Target, the glutathione S-transferase N-terminal domain-containing protein from Candidatus Kaiserbacteria bacterium: MSMLTLYYKPSCPFCHRVLQMAENLKVELTLKDVSEDEKAHAELIEKGGMDQVPYLVDDEKNIDMYESGDIIEYIRDNYANKDAESTTKARVHVGGSVCESCEG

Starting design, a minibinder of 93 residues: SSPAIAERIMNFIVILDEVIMRLDEKDIDVSDIVQGAQIMAEAYIQMDDPGMKARVKRELLKELREFREKLKKRPDLGALRDVEEIIEAIEND

The two are predicted to dock like this:
Amino acid sequence: MSMLTLYYKPSCPFCHRVLQMAENLKVELTLKDVSEDEKAHAELIEKGGMDQVPYLVDDEKNIDMYESGDIIEYIRDNYANKDAESTTKARVHVGGSVCESCEG
Amino acid sequence: SSPAIAERIMNFIVILDEVIMRLDEKDIDVSDIVQGAQIMAEAYIQMDDPGMKARVKRELLKELREFREKLKKRPDLGALRDVEEIIEAIEND
Repeated sequence: MSMLTLYYKPSCPFCHRVLQMAENLKVELTLKDVSEDEKAHAELIEKGGMDQVPYLVDDEKNIDMYESGDIIEYIRDNYANKDAESTTKARVHVGGSVCESCEG
Repeated sequence: SSPAIAERIMNFIVILDEVIMRLDEKDIDVSDIVQGAQIMAEAYIQMDDPGMKARVKRELLKELREFREKLKKRPDLGALRDVEEIIEAIEND
């Protein structure tokens, strides 16, 4: 069981960023969905002080934090394995344009 | 909608961060990511949920500023001015 707990909501884009980066870095998180788990929601407010996600708790190091960017930086600096794979094979898909070998 | 725009921008930031980590590669092409950043800045400006917009602004600026600093060491890529203008547009909104 991971000592890193992420309080999150499935509908939250900032949570999605954290989840995707943890997956890319191969770092396991214990997930608590505050939208469906009333106890987790109460824990979020008690521990963090705000009804906001994502919120990370590291029980091993006794550290907690809000802000997805700070959470990702913390995870990378303290838990990321050197075996993390590159994920830059995909092209940026913006405005409906996918440009790789898309020559007309 | 602001949640959909935020999701799109967060997905972009994941990709931008990976490009930033690879900026020391000799043959890297940053033209697509710079175009993406411009589009995301325009989408950010259109956001109308103040709380979500402020959160997106903080995360997007953090990564764009890191990109700018790395681009200062790669003038051959020719992207620095474009990224600086994108940052300014977001900062001034």

The site centers on a target helix that displays P13, F14, H16, R17, Q20 and M21, next to a polar patch that includes E67, S68 and E73. Binder helix 1 lies against the target helix, mostly through nonpolar side chains. Binder helix 3 also covers target F14 and brings charged side chains to R17 and the polar patch. All structures and binding effects described here are computed predictions, not laboratory measurements. Each candidate is made from the current lead, the best design so far, and compared with it.

The first candidate changes I to L at position 13 of the starting design. For this binder, the edit is predicted to help binding greatly. Both side chains rest against target R17 from helix 1, but the binder settles differently with leucine. Binder E59 gains hydrogen bonds to the backbone of target S68 and G69, while binder A6 and N11 lose their contacts with target P13 and H16. Leucine branches farther from the backbone, which may allow a better seating of both helices. This candidate becomes the current lead.

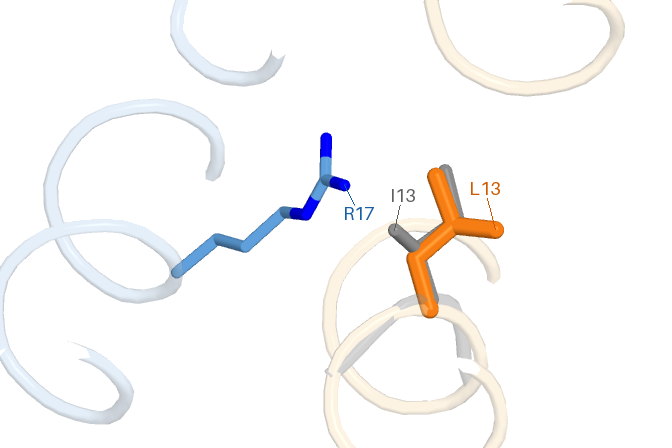
I to L at position 13 beside target R17, with the old side chain gray, the new one orange and the target residue blue. Throughout, dashed lines are the polar contacts of just the one model drawn; some don't hold up in repeat predictions, and the text doesn't count them.

Should R to W at position 55 and E to Y at position 66 be made, predicted recognition of the target will deteriorate sharply. On helix 3, W55 still meets target F14 and finds a hydrogen bond to E67, but gives up arginine's contact with Q52 and its bond to the V53 backbone. Binder Y66 touches target R76 where glutamate forms a salt bridge. The pose shifts, and new salt bridges elsewhere apparently fail to compensate. Neither edit is kept.

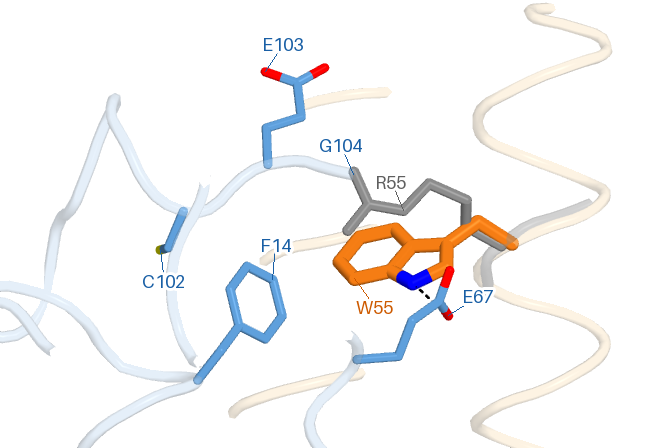
R to W at position 55, with target F14, E67 and G104.

After E to M at position 7 and E to L at position 18, the modelled affinity is higher. On helix 1, M7 reaches target H16 as well as P13, and L18 trades a hydrogen bond to target N24 for packing against target M21 and N24. In the adjusted pose, binder A6 and N11 regain their contacts and binder M21 meets target L25. Nonpolar side chains seem to suit this face, though the two contributions cannot be separated. Both edits join the current lead.

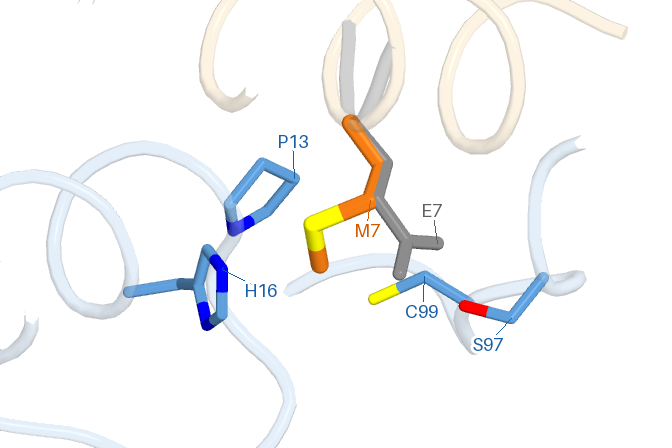
E to M at position 7, with target P13 and H16.

In terms of predicted binding, M to A at position 10 with E to Q at position 59 makes the binder far inferior to the current lead. Binder M10 spans target P13, F14 and R17, whereas alanine reaches only P13. On helix 3, Q59 still forms hydrogen bonds around target S68, but a neutral amide cannot keep the salt bridge to R17. Either loss could matter, and both edits are dropped.

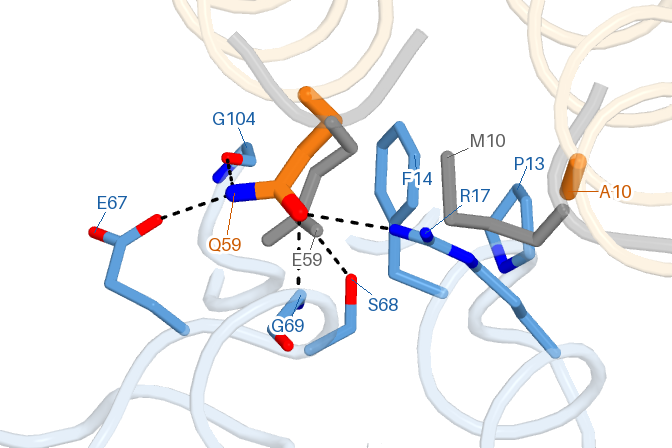
M to A at position 10 and E to Q at position 59, with target P13, F14, R17 and S68.

For this binder, L to S at position 13 with E to R at position 59 is expected to hinder binding severely. No reliable pose emerges, so only the old contacts offer clues. Serine removes much of the nonpolar surface lying against target R17, and arginine puts a positive charge where binder E59 pairs with that same positive residue. Repulsion is a plausible cause. The current lead stands.

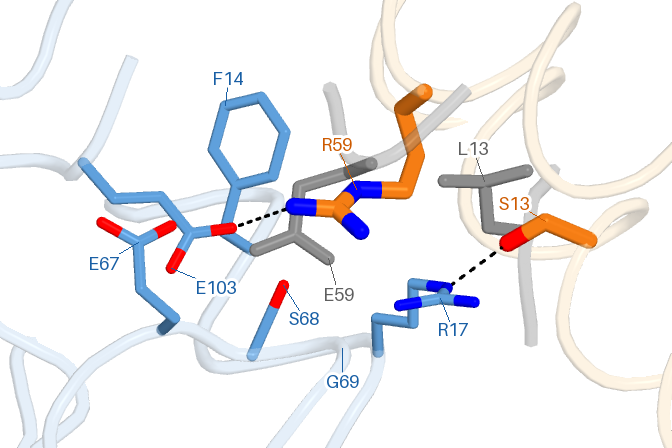
L to S at position 13 and E to R at position 59, with target F14, R17, E67 and S68.

Should R to F at position 55 be made alone, computed recognition will deteriorate markedly. The ring keeps contact with target F14, but loses Q52 and cannot donate a side-chain hydrogen bond to the V53 backbone. Nearby, binder E59 loses packing and binder K62 loses its salt bridge with target D70. Covering F14 is probably only part of what arginine contributes, and R55 stays.

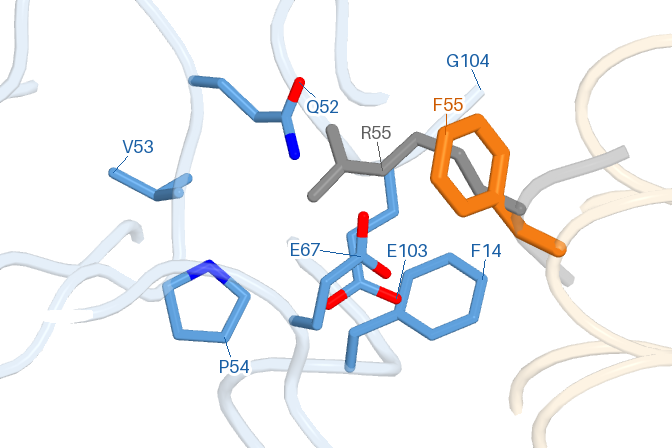
R to F at position 55, with target F14, Q52 and V53.

After R to Q at position 8 and E to D at position 63, the predicted affinity is higher. Binder R8, on helix 1, only grazes target H93 and V94, and glutamine has no lasting contact. On helix 3, the shorter D63 preserves the salt bridge to target R17. The pose moves, but these contacts do not explain the gain. Both edits are carried forward.

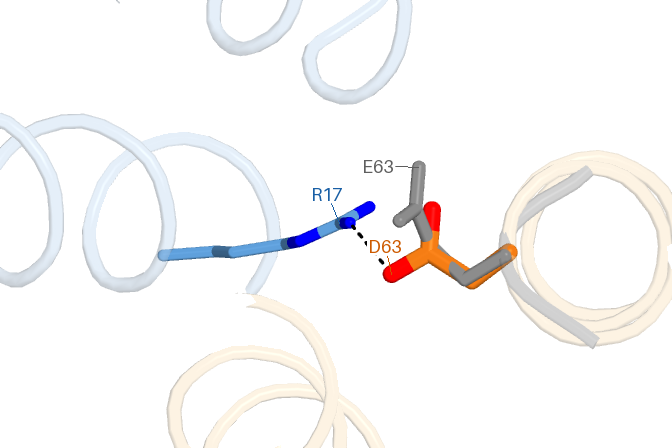
E to D at position 63, with target R17.

In terms of modelled binding, M to L at position 21 leaves the binder about on par with the current lead. This helix 1 methionine touches target L25 and R76, while leucine, in a shifted pose, touches only R76. The L25 contact therefore looks dispensable here. With no clear gain, the binder keeps M21.

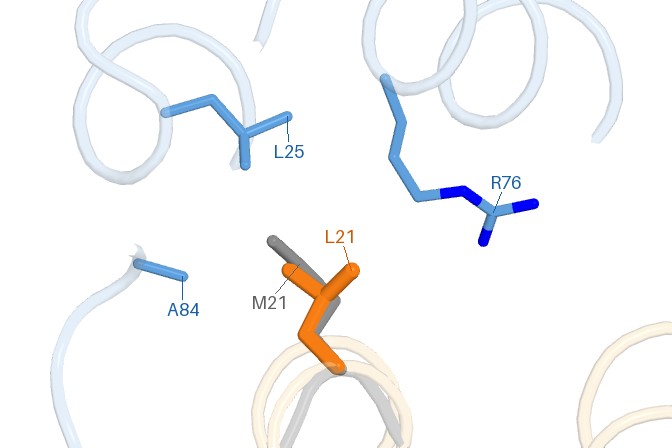
M to L at binder position 21, with target L25 and R76.

For this binder, D to Q at position 17 with R to N at position 58 is predicted to be roughly binding-neutral. On helix 1, Q17 loses the salt bridge to target R17 but stays against target M21, reaches I72 and forms a hydrogen bond to R76. On helix 3, N58 loses the salt bridge to target E67. The new contacts may offset the losses, or these bridges may be worth little, as is common near solvent. Neither edit is adopted.

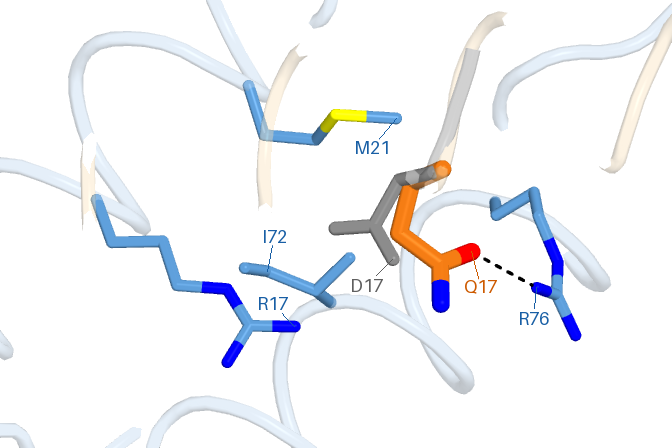
D to Q at binder position 17, with target R17, M21, I72 and R76.

Should D to L at position 17 and R to L at position 55 be made, recognition is expected to deteriorate steeply. The leucines retain nonpolar contact with target M21 and F14, respectively. Gone are the salt bridge to target R17, the contact with Q52 and the bond to the V53 backbone. The result echoes the other replacements of binder R55, although position 17 may share the blame. The candidate is set aside.

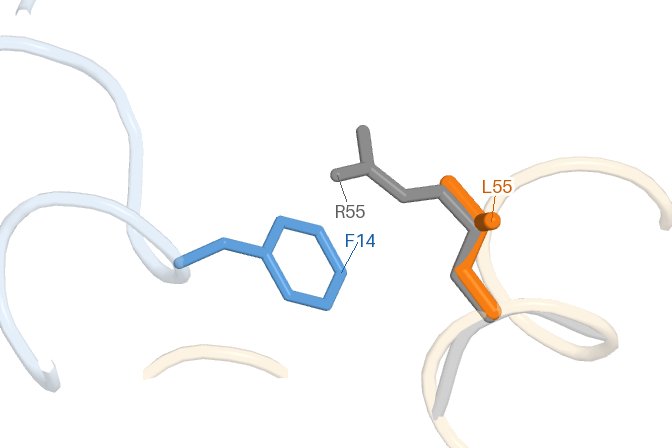
R to L at position 55, with target F14.

After M to I at position 7 and R to S at position 58, the computed affinity is lower. Isoleucine meets target P13 but lacks methionine's reach to H16, and serine cannot replace the salt bridge to target E67. Since an earlier candidate loses that bridge without clear cost, position 7 is a suspect, but the different partner edits leave this uncertain. The current lead is unchanged.

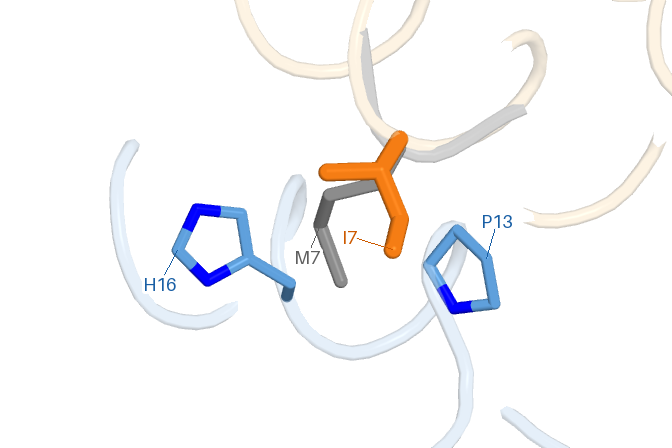
M to I at position 7, with target P13 and H16.

In terms of predicted binding, M to T at position 7 with D to I at position 17 puts the binder roughly level with the current lead. Threonine only brushes target P13, and binder N11 loses its hydrogen bond to target H16. Binder I17 gives up the salt bridge to target R17 and lies against target M21 and R76, which might compensate. Losing contact with H16 is evidently not always costly. Neither edit is retained.

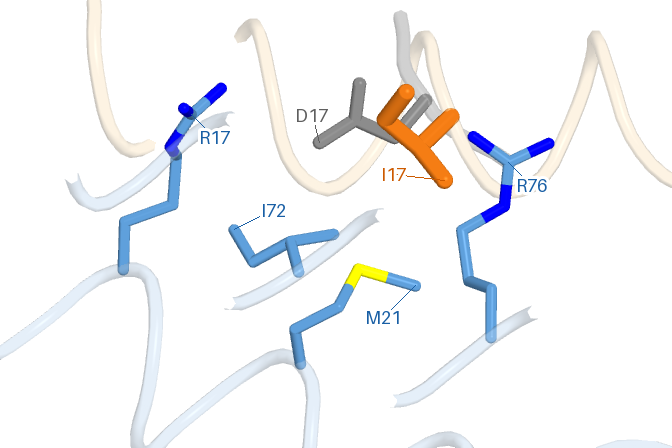
D to I at binder position 17, with target R17, M21 and R76.

For this binder, A to F at position 6 with V to I at position 14 strongly hinders modelled binding. Both helix 1 side chains grow and extend their contacts: F6 adds target F14 to P13, and I14 adds target M21 to R17 and Q20. The contacts alone do not account for the decline. The pose shifts, so the added bulk may push the helix out of a better fit. The smaller residues stay.

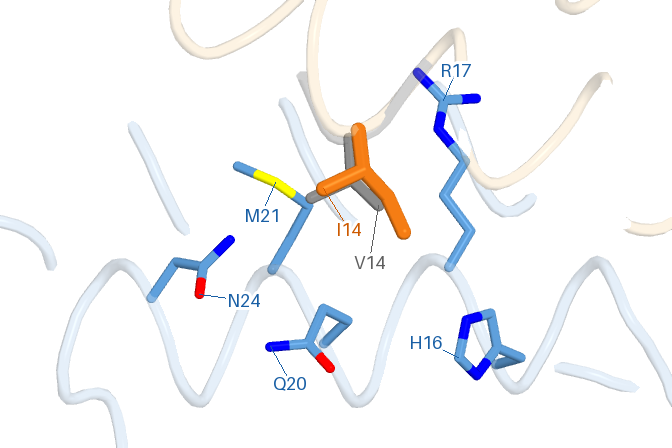
V to I at position 14, with target R17, Q20 and M21.

Should L to Q at position 13 and M to R at position 47 be made, predicted recognition will deteriorate. Binder position 47 lies in a loop and has no stable target contact either way. Q13 still leans on target R17, and the shifted pose brings binder V14 against target M21. A polar amide may suit the hydrocarbon stem of R17 less well than leucine does, though an indirect effect of the loop edit is possible. Both edits are discarded.

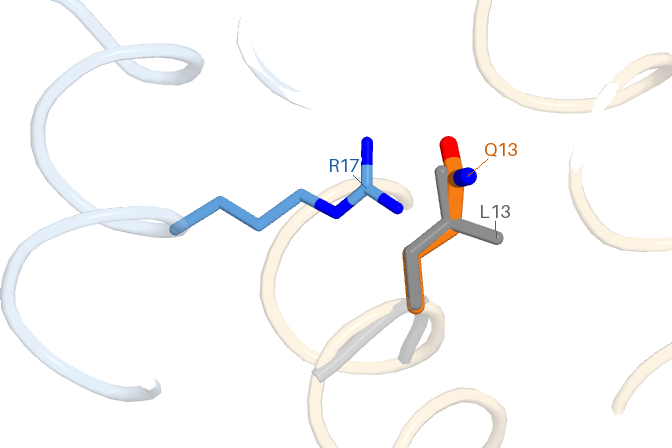
L to Q at position 13, with target R17.

After P to S at position 3 and E to D at position 66, the expected affinity is about the same. Near the start of helix 1, proline and serine alike only skim target P13. The shorter acid at binder position 66 no longer reaches target R76, suggesting that this salt bridge contributes little. The current lead remains in place.

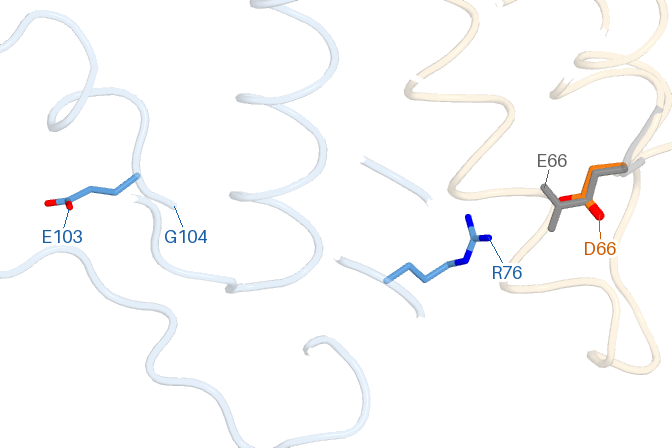
E to D at position 66, with target R76, E103 and G104.

In terms of computed binding, L to P at position 13 with D to N at position 24 makes the binder far inferior to the current lead. Binder position 24 sits in a loop, without steady target contact before or after. Proline still touches target R17, but it lacks the backbone amide hydrogen that a helix relies on. Distortion of helix 1 is a likely explanation and would fit the altered pose. Neither edit goes forward.

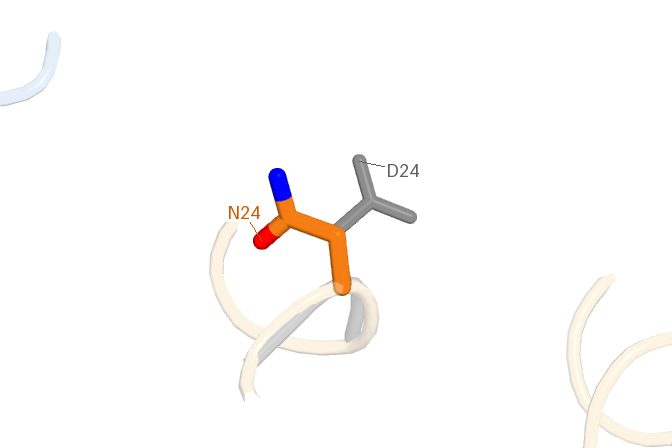
D to N at position 24, with no target residue close enough to be drawn.

For this binder, M to Y at position 10 with E to K at position 66 is predicted to hinder binding severely. The candidate cannot be placed on the target with confidence. A rigid tyrosine may not fit where flexible methionine lies among target P13, F14 and R17, and lysine would put a positive charge near target R76. Both explanations are inferences, and both edits are rejected.

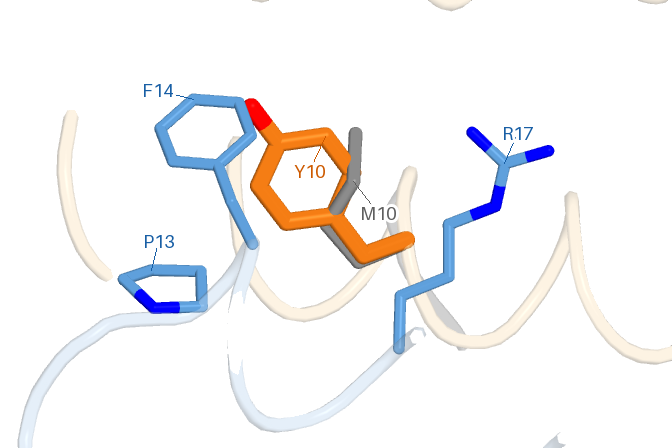
M to Y at position 10, laid onto the current lead's pose, with target P13, F14 and R17.

The best design overall is: SSPAIAMQIMNFLVILDLVIMRLDEKDIDVSDIVQGAQIMAEAYIQMDDPGMKARVKRELLKDLREFREKLKKRPDLGALRDVEEIIEAIEND

It carries E to M at position 7, R to Q at position 8, I to L at position 13, E to L at position 18 and E to D at position 63. Its interface is modelled with confidence, and its predicted binding is far better than that of the starting design.

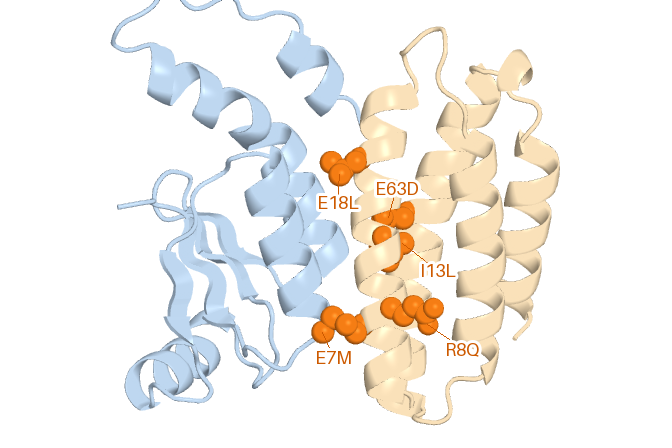
The final complex, with the target pale blue, the binder pale orange and the side chains that differ from the start as orange spheres.

Against this target, the predictions favor a largely nonpolar face on binder helix 1. It has a flexible M10 across target P13, F14 and R17, and leucine at position 13 against R17, the only gain traced to a single edit. Binder M7 and L18 are favored as a pair, as are compact side chains at positions 6 and 14. On helix 3, the predictions favor R55, which joins packing against target F14 to a hydrogen bond with the V53 backbone. They also favor acids facing target R17: binder E59, which bonds to target S68 and G69 as well, and D63, whose benefit is seen only together with Q8.

Binder positions 3, 17, 21 and 66 appear to tolerate some substitutions, and the evidence at 7 and 58 is mixed. The changes to avoid, mostly judged from paired edits, are hydrophobic replacements for R55, polar residues or proline at 13, loss of the negative charge at 59, a tiny or aromatic residue at 10, and added bulk at 6 and 14 together.